# Redesigning a nanobody against molybdopterin-guanine dinucleotide biosynthesis protein B

The target is molybdopterin-guanine dinucleotide biosynthesis protein B from Endobacter medicaginis.

Target sequence: MRVVGLVGRSGSGKTTLIEAVLPILAACGLRVSTIKHSHKPLALDIEGKDSFRHRAAGAHETLVAGRSGWALHGGRPEHPPGLAALLGRLSPVDLVLVEGFGAESIPRAEICRAARLSQPGGDPLWQDDPSIATLITDAPAAMRAAGWCGTCLPLDDAGAVAAWLAATCG

Starting nanobody, numbered sequentially like the target: QVQLQESGGGLVQPGGSLRLSCAASGSINDGTAVGWYRQAPGKQREPVAISIDEERILYAEPVKGRFTISRDNAQNKVYLQMNSLKPEDTAVYYCWLFDTLRAERSWGQGTQVTVSS

In silico complex, binder last:
Amino acid sequence: MRVVGLVGRSGSGKTTLIEAVLPILAACGLRVSTIKHSHKPLALDIEGKDSFRHRAAGAHETLVAGRSGWALHGGRPEHPPGLAALLGRLSPVDLVLVEGFGAESIPRAEICRAARLSQPGGDPLWQDDPSIATLITDAPAAMRAAGWCGTCLPLDDAGAVAAWLAATCG
Amino acid sequence: QVQLQESGGGLVQPGGSLRLSCAASGSINDGTAVGWYRQAPGKQREPVAISIDEERILYAEPVKGRFTISRDNAQNKVYLQMNSLKPEDTAVYYCWLFDTLRAERSWGQGTQVTVSS
């Protein structure tokens, strides 16, 4: 099982890229799961739901099953799970794409969009994060001029990004 | 940079068939993804078929069951067999190659396919 982190400034297009790449990888026969780190409260803990009440009453974990699938509600606010624990909760797959968890020790690709780089707070993350070994960018020349020496993938070509991800799973 | 040269485009009636060929100037191997994209008038270039390797192949939904991509690694060639052609398949078809080790993409010049009665 391979784990790849996708990072980038807010507005760089991380979710859009994941949505474009996942169908390509699935069509190629890869099982791919995702983990997303949210800085906001989870919408799954909605007031008045039985699962919320079970958790509030002290349930360690609550599994909710329905016609369309299931969801597991776990963890506590005072002891948020680390990435390793979350990876241990997943069924075996070929690839896990991790959105967020910037402090964790995993290989990362950064999405660098030229339009976002020119805005306040847009400096690329790779300049301060040596775990970033790959850029997915529409501005490879600008990244080279700023000192990037690693791999660049074309942000506008989900086929190329998917092919690269699939090759790392071999 | 790998150079790509397409051939086999042309005018065909609905229901007809064409076989596109692409000759690559460099090696096609297990680390080389190859494919065909197309661009219809007024639309963006879109993938039609992508071969990650000899076993892992993607087809766009509109062409599934009608088009077959194949590769000949020994001859550095890529093919697209296009059957049961429809007017909506009319586009310029581009050979595409991605070297996954070097992260380098190459495009062909394009070949016109026109499906018209």

All structures and outcomes here come from computation, not from experiment.

1. Binder A103 grazes target T151, C152 and L153, while R105 rests on target P154 and forms salt bridges with D156 and D157. Does A103->P + R105->D leave affinity intact? Prediction: no, affinity drops sharply. No reliable binding pose emerges, plausibly because an aspartate now faces two acids, though the proline may contribute.

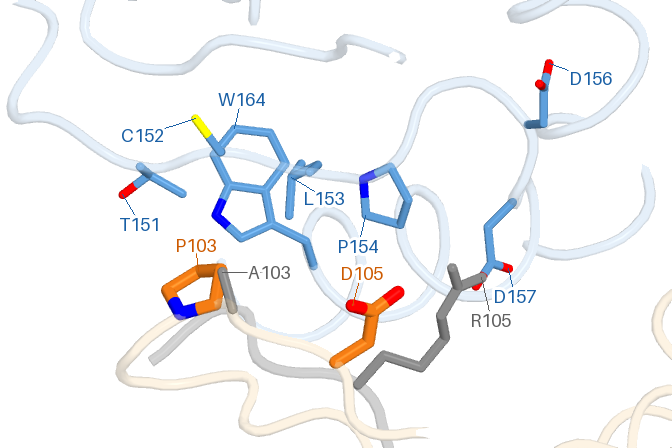
A103->P + R105->D near target L153, D156 and D157, with old side chains gray, new ones orange and target residues blue. Only one of the repeated predictions is pictured each time, with dashes for its possible hydrogen bonds; some don't hold up in repeat predictions, and the text doesn't count them.

2. Binder I52, L58 and T100 cover the target's helices, including I24, A27, C28 and A163, and binder W96 hydrogen-bonds to target D157. Does binding survive I52->N + L58->V + W96->R + T100->N intact? Prediction: no, it weakens greatly. The candidate cannot be placed with confidence. More polar side chains probably suit this greasy surface poorly.

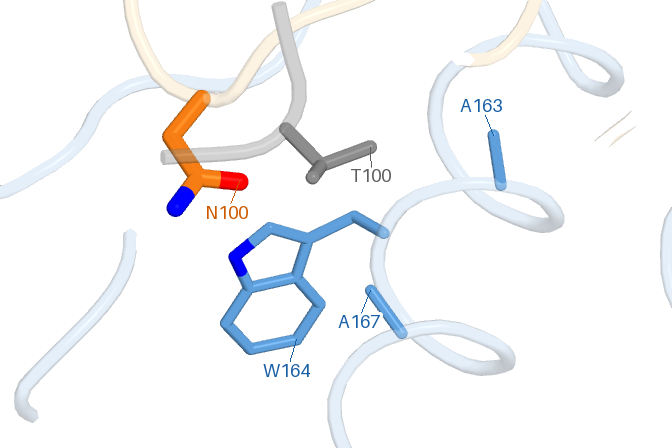
T100->N near target A163, W164 and A167, overlaid on the baseline pose.

3. Binder R56 lies against target A166 and hydrogen-bonds to its backbone. If we swap in R56->M, does the binder hold on any differently? Prediction: yes, its hold loosens. Methionine touches target L30 instead. Its side chain cannot donate a hydrogen bond, which may explain the loss in this setting.

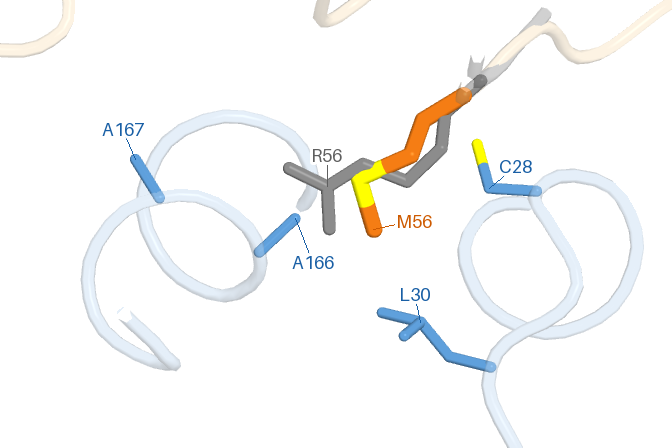
R56->M near target C28, L30 and A166.

4. Binder I52 and L58 sit on the target's helices, F98 meets target L153 and A160, and R105 pairs with the target's aspartates. Can I52->Y + L58->G + F98->W + R105->E out-bind the baseline? Prediction: no, it falls far short. There is no dependable pose. Charge repulsion, crowding by larger rings and lost packing at glycine are all possible causes.

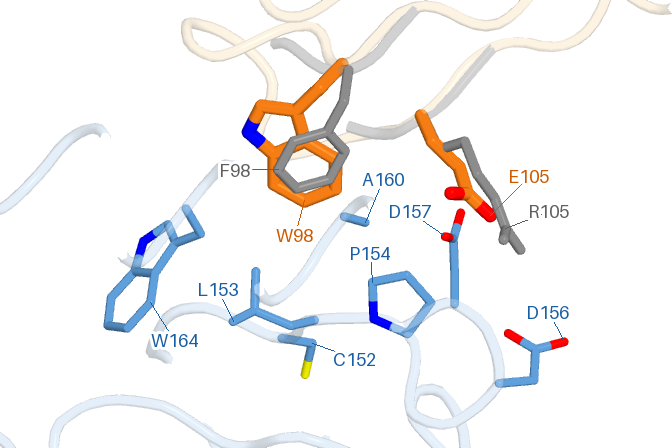
F98->W + R105->E near target L153, D156 and D157, overlaid on the baseline pose.

5. Binder R56 and R105 make polar contacts with target A166 and the aspartates, while binder L58 and F98 cover target I24 and L153. Does R56->L + L58->D + F98->V + R105->F lose or gain affinity? Prediction: it loses a great deal. The pose is uncertain, perhaps because the salt bridges vanish and a charge lands on a nonpolar patch.

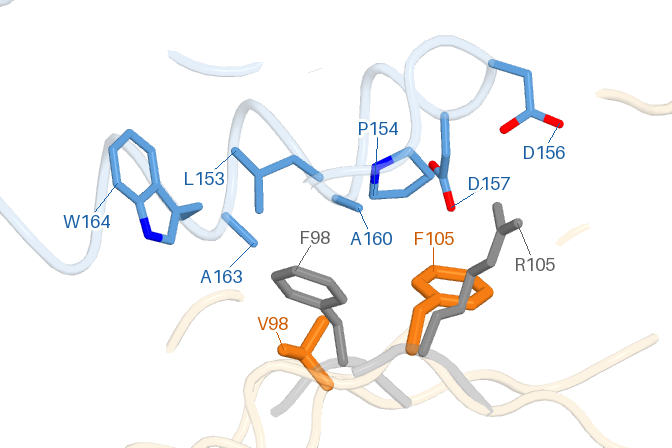
F98->V + R105->F near target L153, D157 and A160, overlaid on the baseline pose.

6. Binder L58, in CDR2, leans on target I24 and A27. Quick check on L58->I: gain, loss, or wash? Prediction: gain, and this candidate becomes the baseline. Isoleucine keeps both contacts and adds target C28. It is similarly hydrophobic but branches nearer the backbone, so a better fit to this helix is the likely reason.

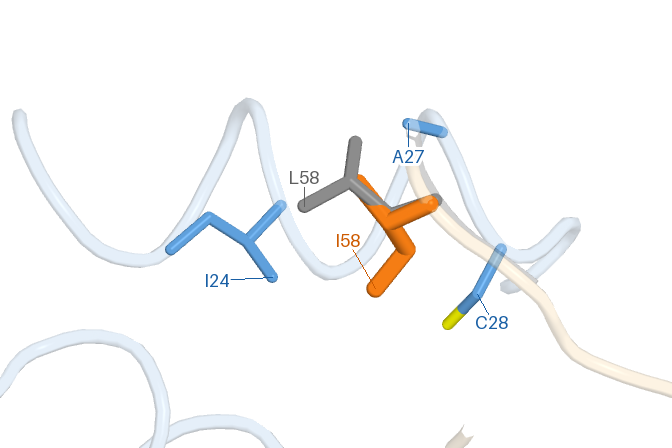
L58->I near target I24, A27 and C28.

7. Binder F98 now nestles against target L153, A160 and W164, and binder A103 skims the target's T151 to L153 strand. Does F98->I + A103->S leave affinity intact? Prediction: no, affinity falls steeply. No convincing pose remains. Losing the broad aromatic ring may leave this patch poorly covered, but the serine's effect cannot be separated.

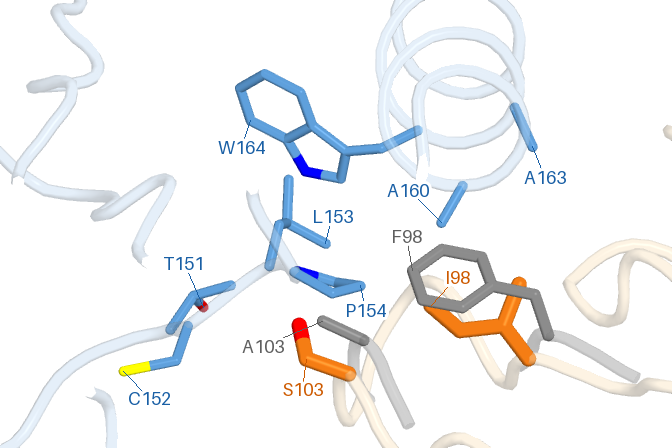
F98->I + A103->S near target T151, L153, A160 and W164.

8. Binder D53 has no consistent target contact, and I58 touches target I24, A27 and C28. Does binding survive D53->N + I58->V intact? Prediction: yes, and it improves, so both replacements join the baseline. Valine keeps the same partners, N53 still has none, and binder R56 picks up target L30. These contacts do not clearly explain the gain or show which replacement provides it.

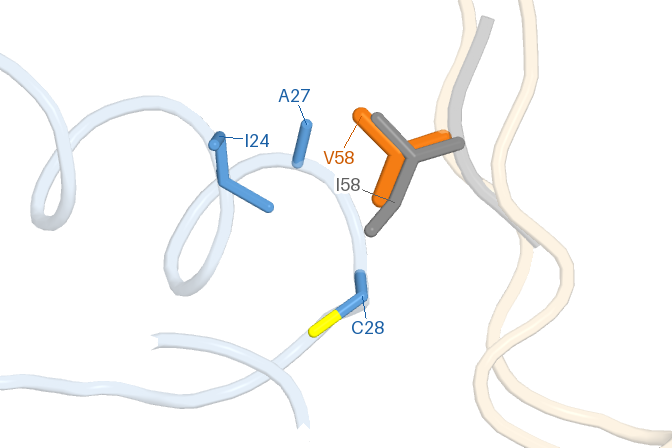
I58->V near target I24, A27 and C28.

9. Binder V58 covers the target's I24 helix, I57 and A103 make glancing contacts, and R105 bridges to target D156 and D157. With I57->T + V58->Y + A103->P + R105->D, does the binder hold on differently? Prediction: yes, it holds less well. Y58 reaches target P23 and P103 settles on target T151 and L153, but D105 sits close to target D157, which also loses its packing against binder Y37. Trading salt bridges for repulsion probably outweighs the added contacts.

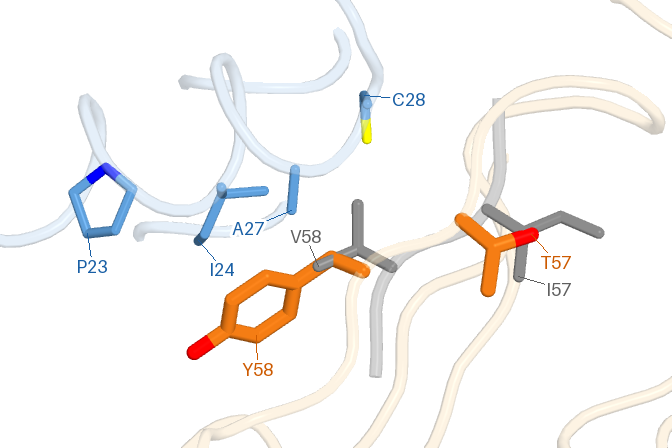
I57->T + V58->Y near target P23, I24, A27 and C28.

10. Binder T32 and N53 lack lasting target contacts. R56 now hydrogen-bonds to the backbone of target C28 and touches L30, while binder V58 meets target I24, A27 and C28. Can T32->I + N53->T + R56->G + V58->W out-bind the baseline? Prediction: yes, it can, and all four carry forward. W58 lies on target I24 and A27, G56 only brushes the target, and I32 and T53 make no regular contact. The broad indole may compensate for the lost hydrogen bond, although no replacement is tested alone.

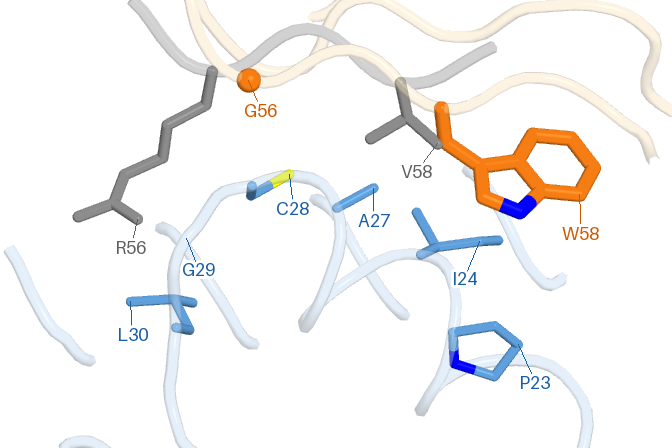
R56->G + V58->W near target I24, A27, C28 and L30.

11. Binder I50 just reaches target I24 and G159, and binder T100 fits against target A163 and A167. Does I50->T + T100->W lose or gain affinity relative to the baseline? Prediction: it loses heavily. No trustworthy pose is found. Tryptophan may be too bulky where CDR3 approaches these alanines, though the change at 50 could also matter.

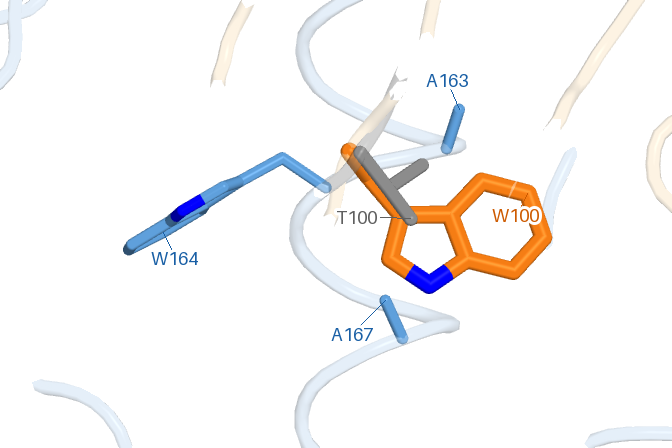
T100->W near target A163, W164 and A167, overlaid on the baseline pose.

12. Binder F98 contacts target L153 and A160, and binder R105 forms a salt bridge with target D157. Is F98->Y + R105->M a gain, a loss, or a wash? Prediction: a large loss. Y98 adds target A163 and W164, and M105 still touches target P154 and D157, but binder W96 no longer packs against that aspartate. The missing salt bridge is a likely cause, with the tyrosine hydroxyl another suspect.

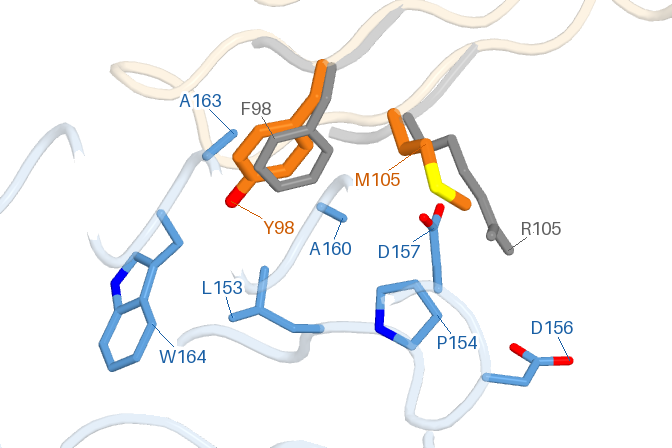
F98->Y + R105->M near target L153, D157, A163 and W164.

13. Binder W96 hydrogen-bonds to target D157 and spreads over D157, G159 and A160. Does W96->Y leave affinity intact? Prediction: no, affinity drops. Tyrosine keeps the D157 bond and adds one to the backbone of target A160, yet stops packing against G159 and A160. This suggests that the larger ring's coverage matters more than an extra hydrogen bond.

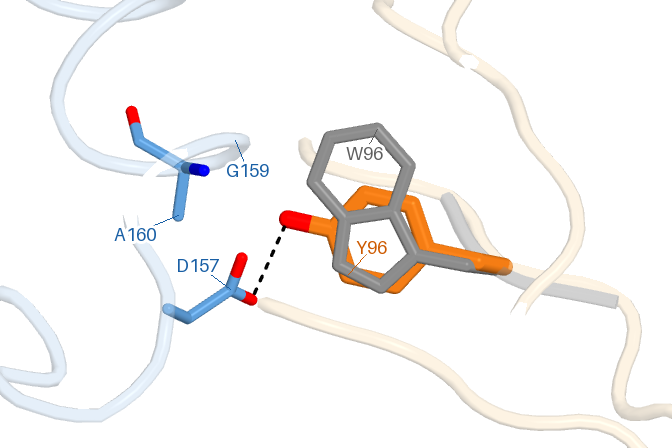
W96->Y near target D157, G159 and A160.

14. Binder I50, G56 and I57 touch the target only lightly, while R105 pairs with target D157. Does binding survive I50->W + G56->A + I57->N + R105->N intact? Prediction: no, it weakens severely. W50 packs against target I24, A158 and G159, and A56 against target C28. However, N105 hardly reaches the target and binder W58 loses target A27. The new packing seemingly cannot make up for those losses.

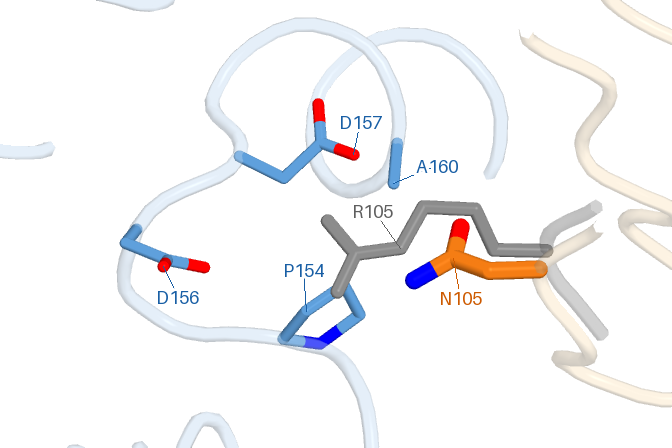
R105->N near target P154, D156, D157 and A160.

15. Binder W96 and F98 together cover target L153, D157, G159 and A160. If we swap in W96->N + F98->Y, does the binder hold on any differently? Prediction: yes, far more weakly, and in a different pose. N96 loses stable contact, while Y98 touches target P154 and hydrogen-bonds to the backbone of target C152. The original aromatic pair probably helps set the binder's orientation.

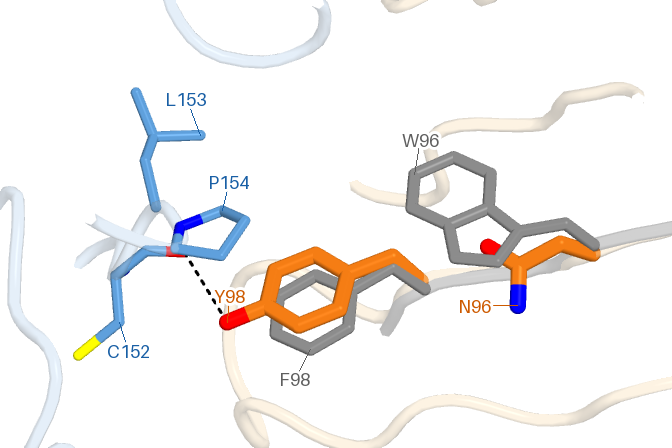
W96->N + F98->Y near target C152, L153 and P154, with the old binder overlaid on the new pose.

The best design is candidate 10, predicted to be far better than the start. It carries T32->I + D53->T + R56->G + L58->W, and its interface is modelled with confidence.

Final sequence: QVQLQESGGGLVQPGGSLRLSCAASGSINDGIAVGWYRQAPGKQREPVAISITEEGIWYAEPVKGRFTISRDNAQNKVYLQMNSLKPEDTAVYYCWLFDTLRAERSWGQGTQVTVSS

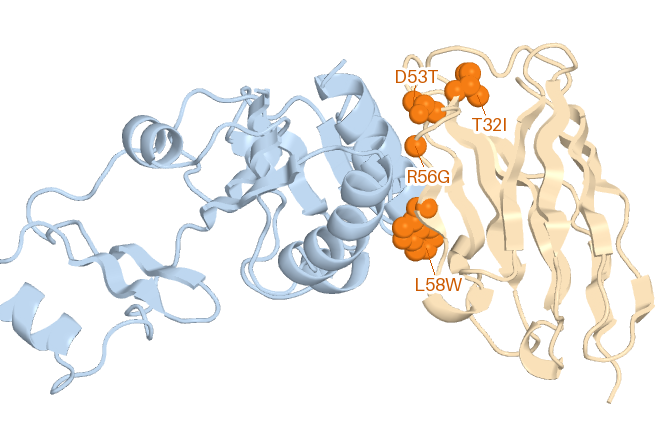
The final complex, with the target pale blue, the binder pale orange and side chains that differ from the start as orange spheres.

For this target, the predictions favor polar partners for D157 surrounded by nonpolar packing. On the binder, that means arginine at 105 for a salt bridge, with Y37 and W96 supplying hydrogen bonds. Tryptophan at 96 also covers target G159 and A160 better than tyrosine. Phenylalanine at 98 suits target L153 and A160, and compact threonine at 100 suits target A163 and A167.

Against the target's I24 to C28 helix, the predictions favor hydrophobic side chains at binder 52 and 58. Position 58 is adaptable, with isoleucine, valine and tryptophan each appearing in an improved candidate. The changes to avoid are removing or reversing the charge at 105, shrinking 96, replacing the phenylalanine at 98 and adding bulk at 100, though only the warning about 96 rests on a single replacement.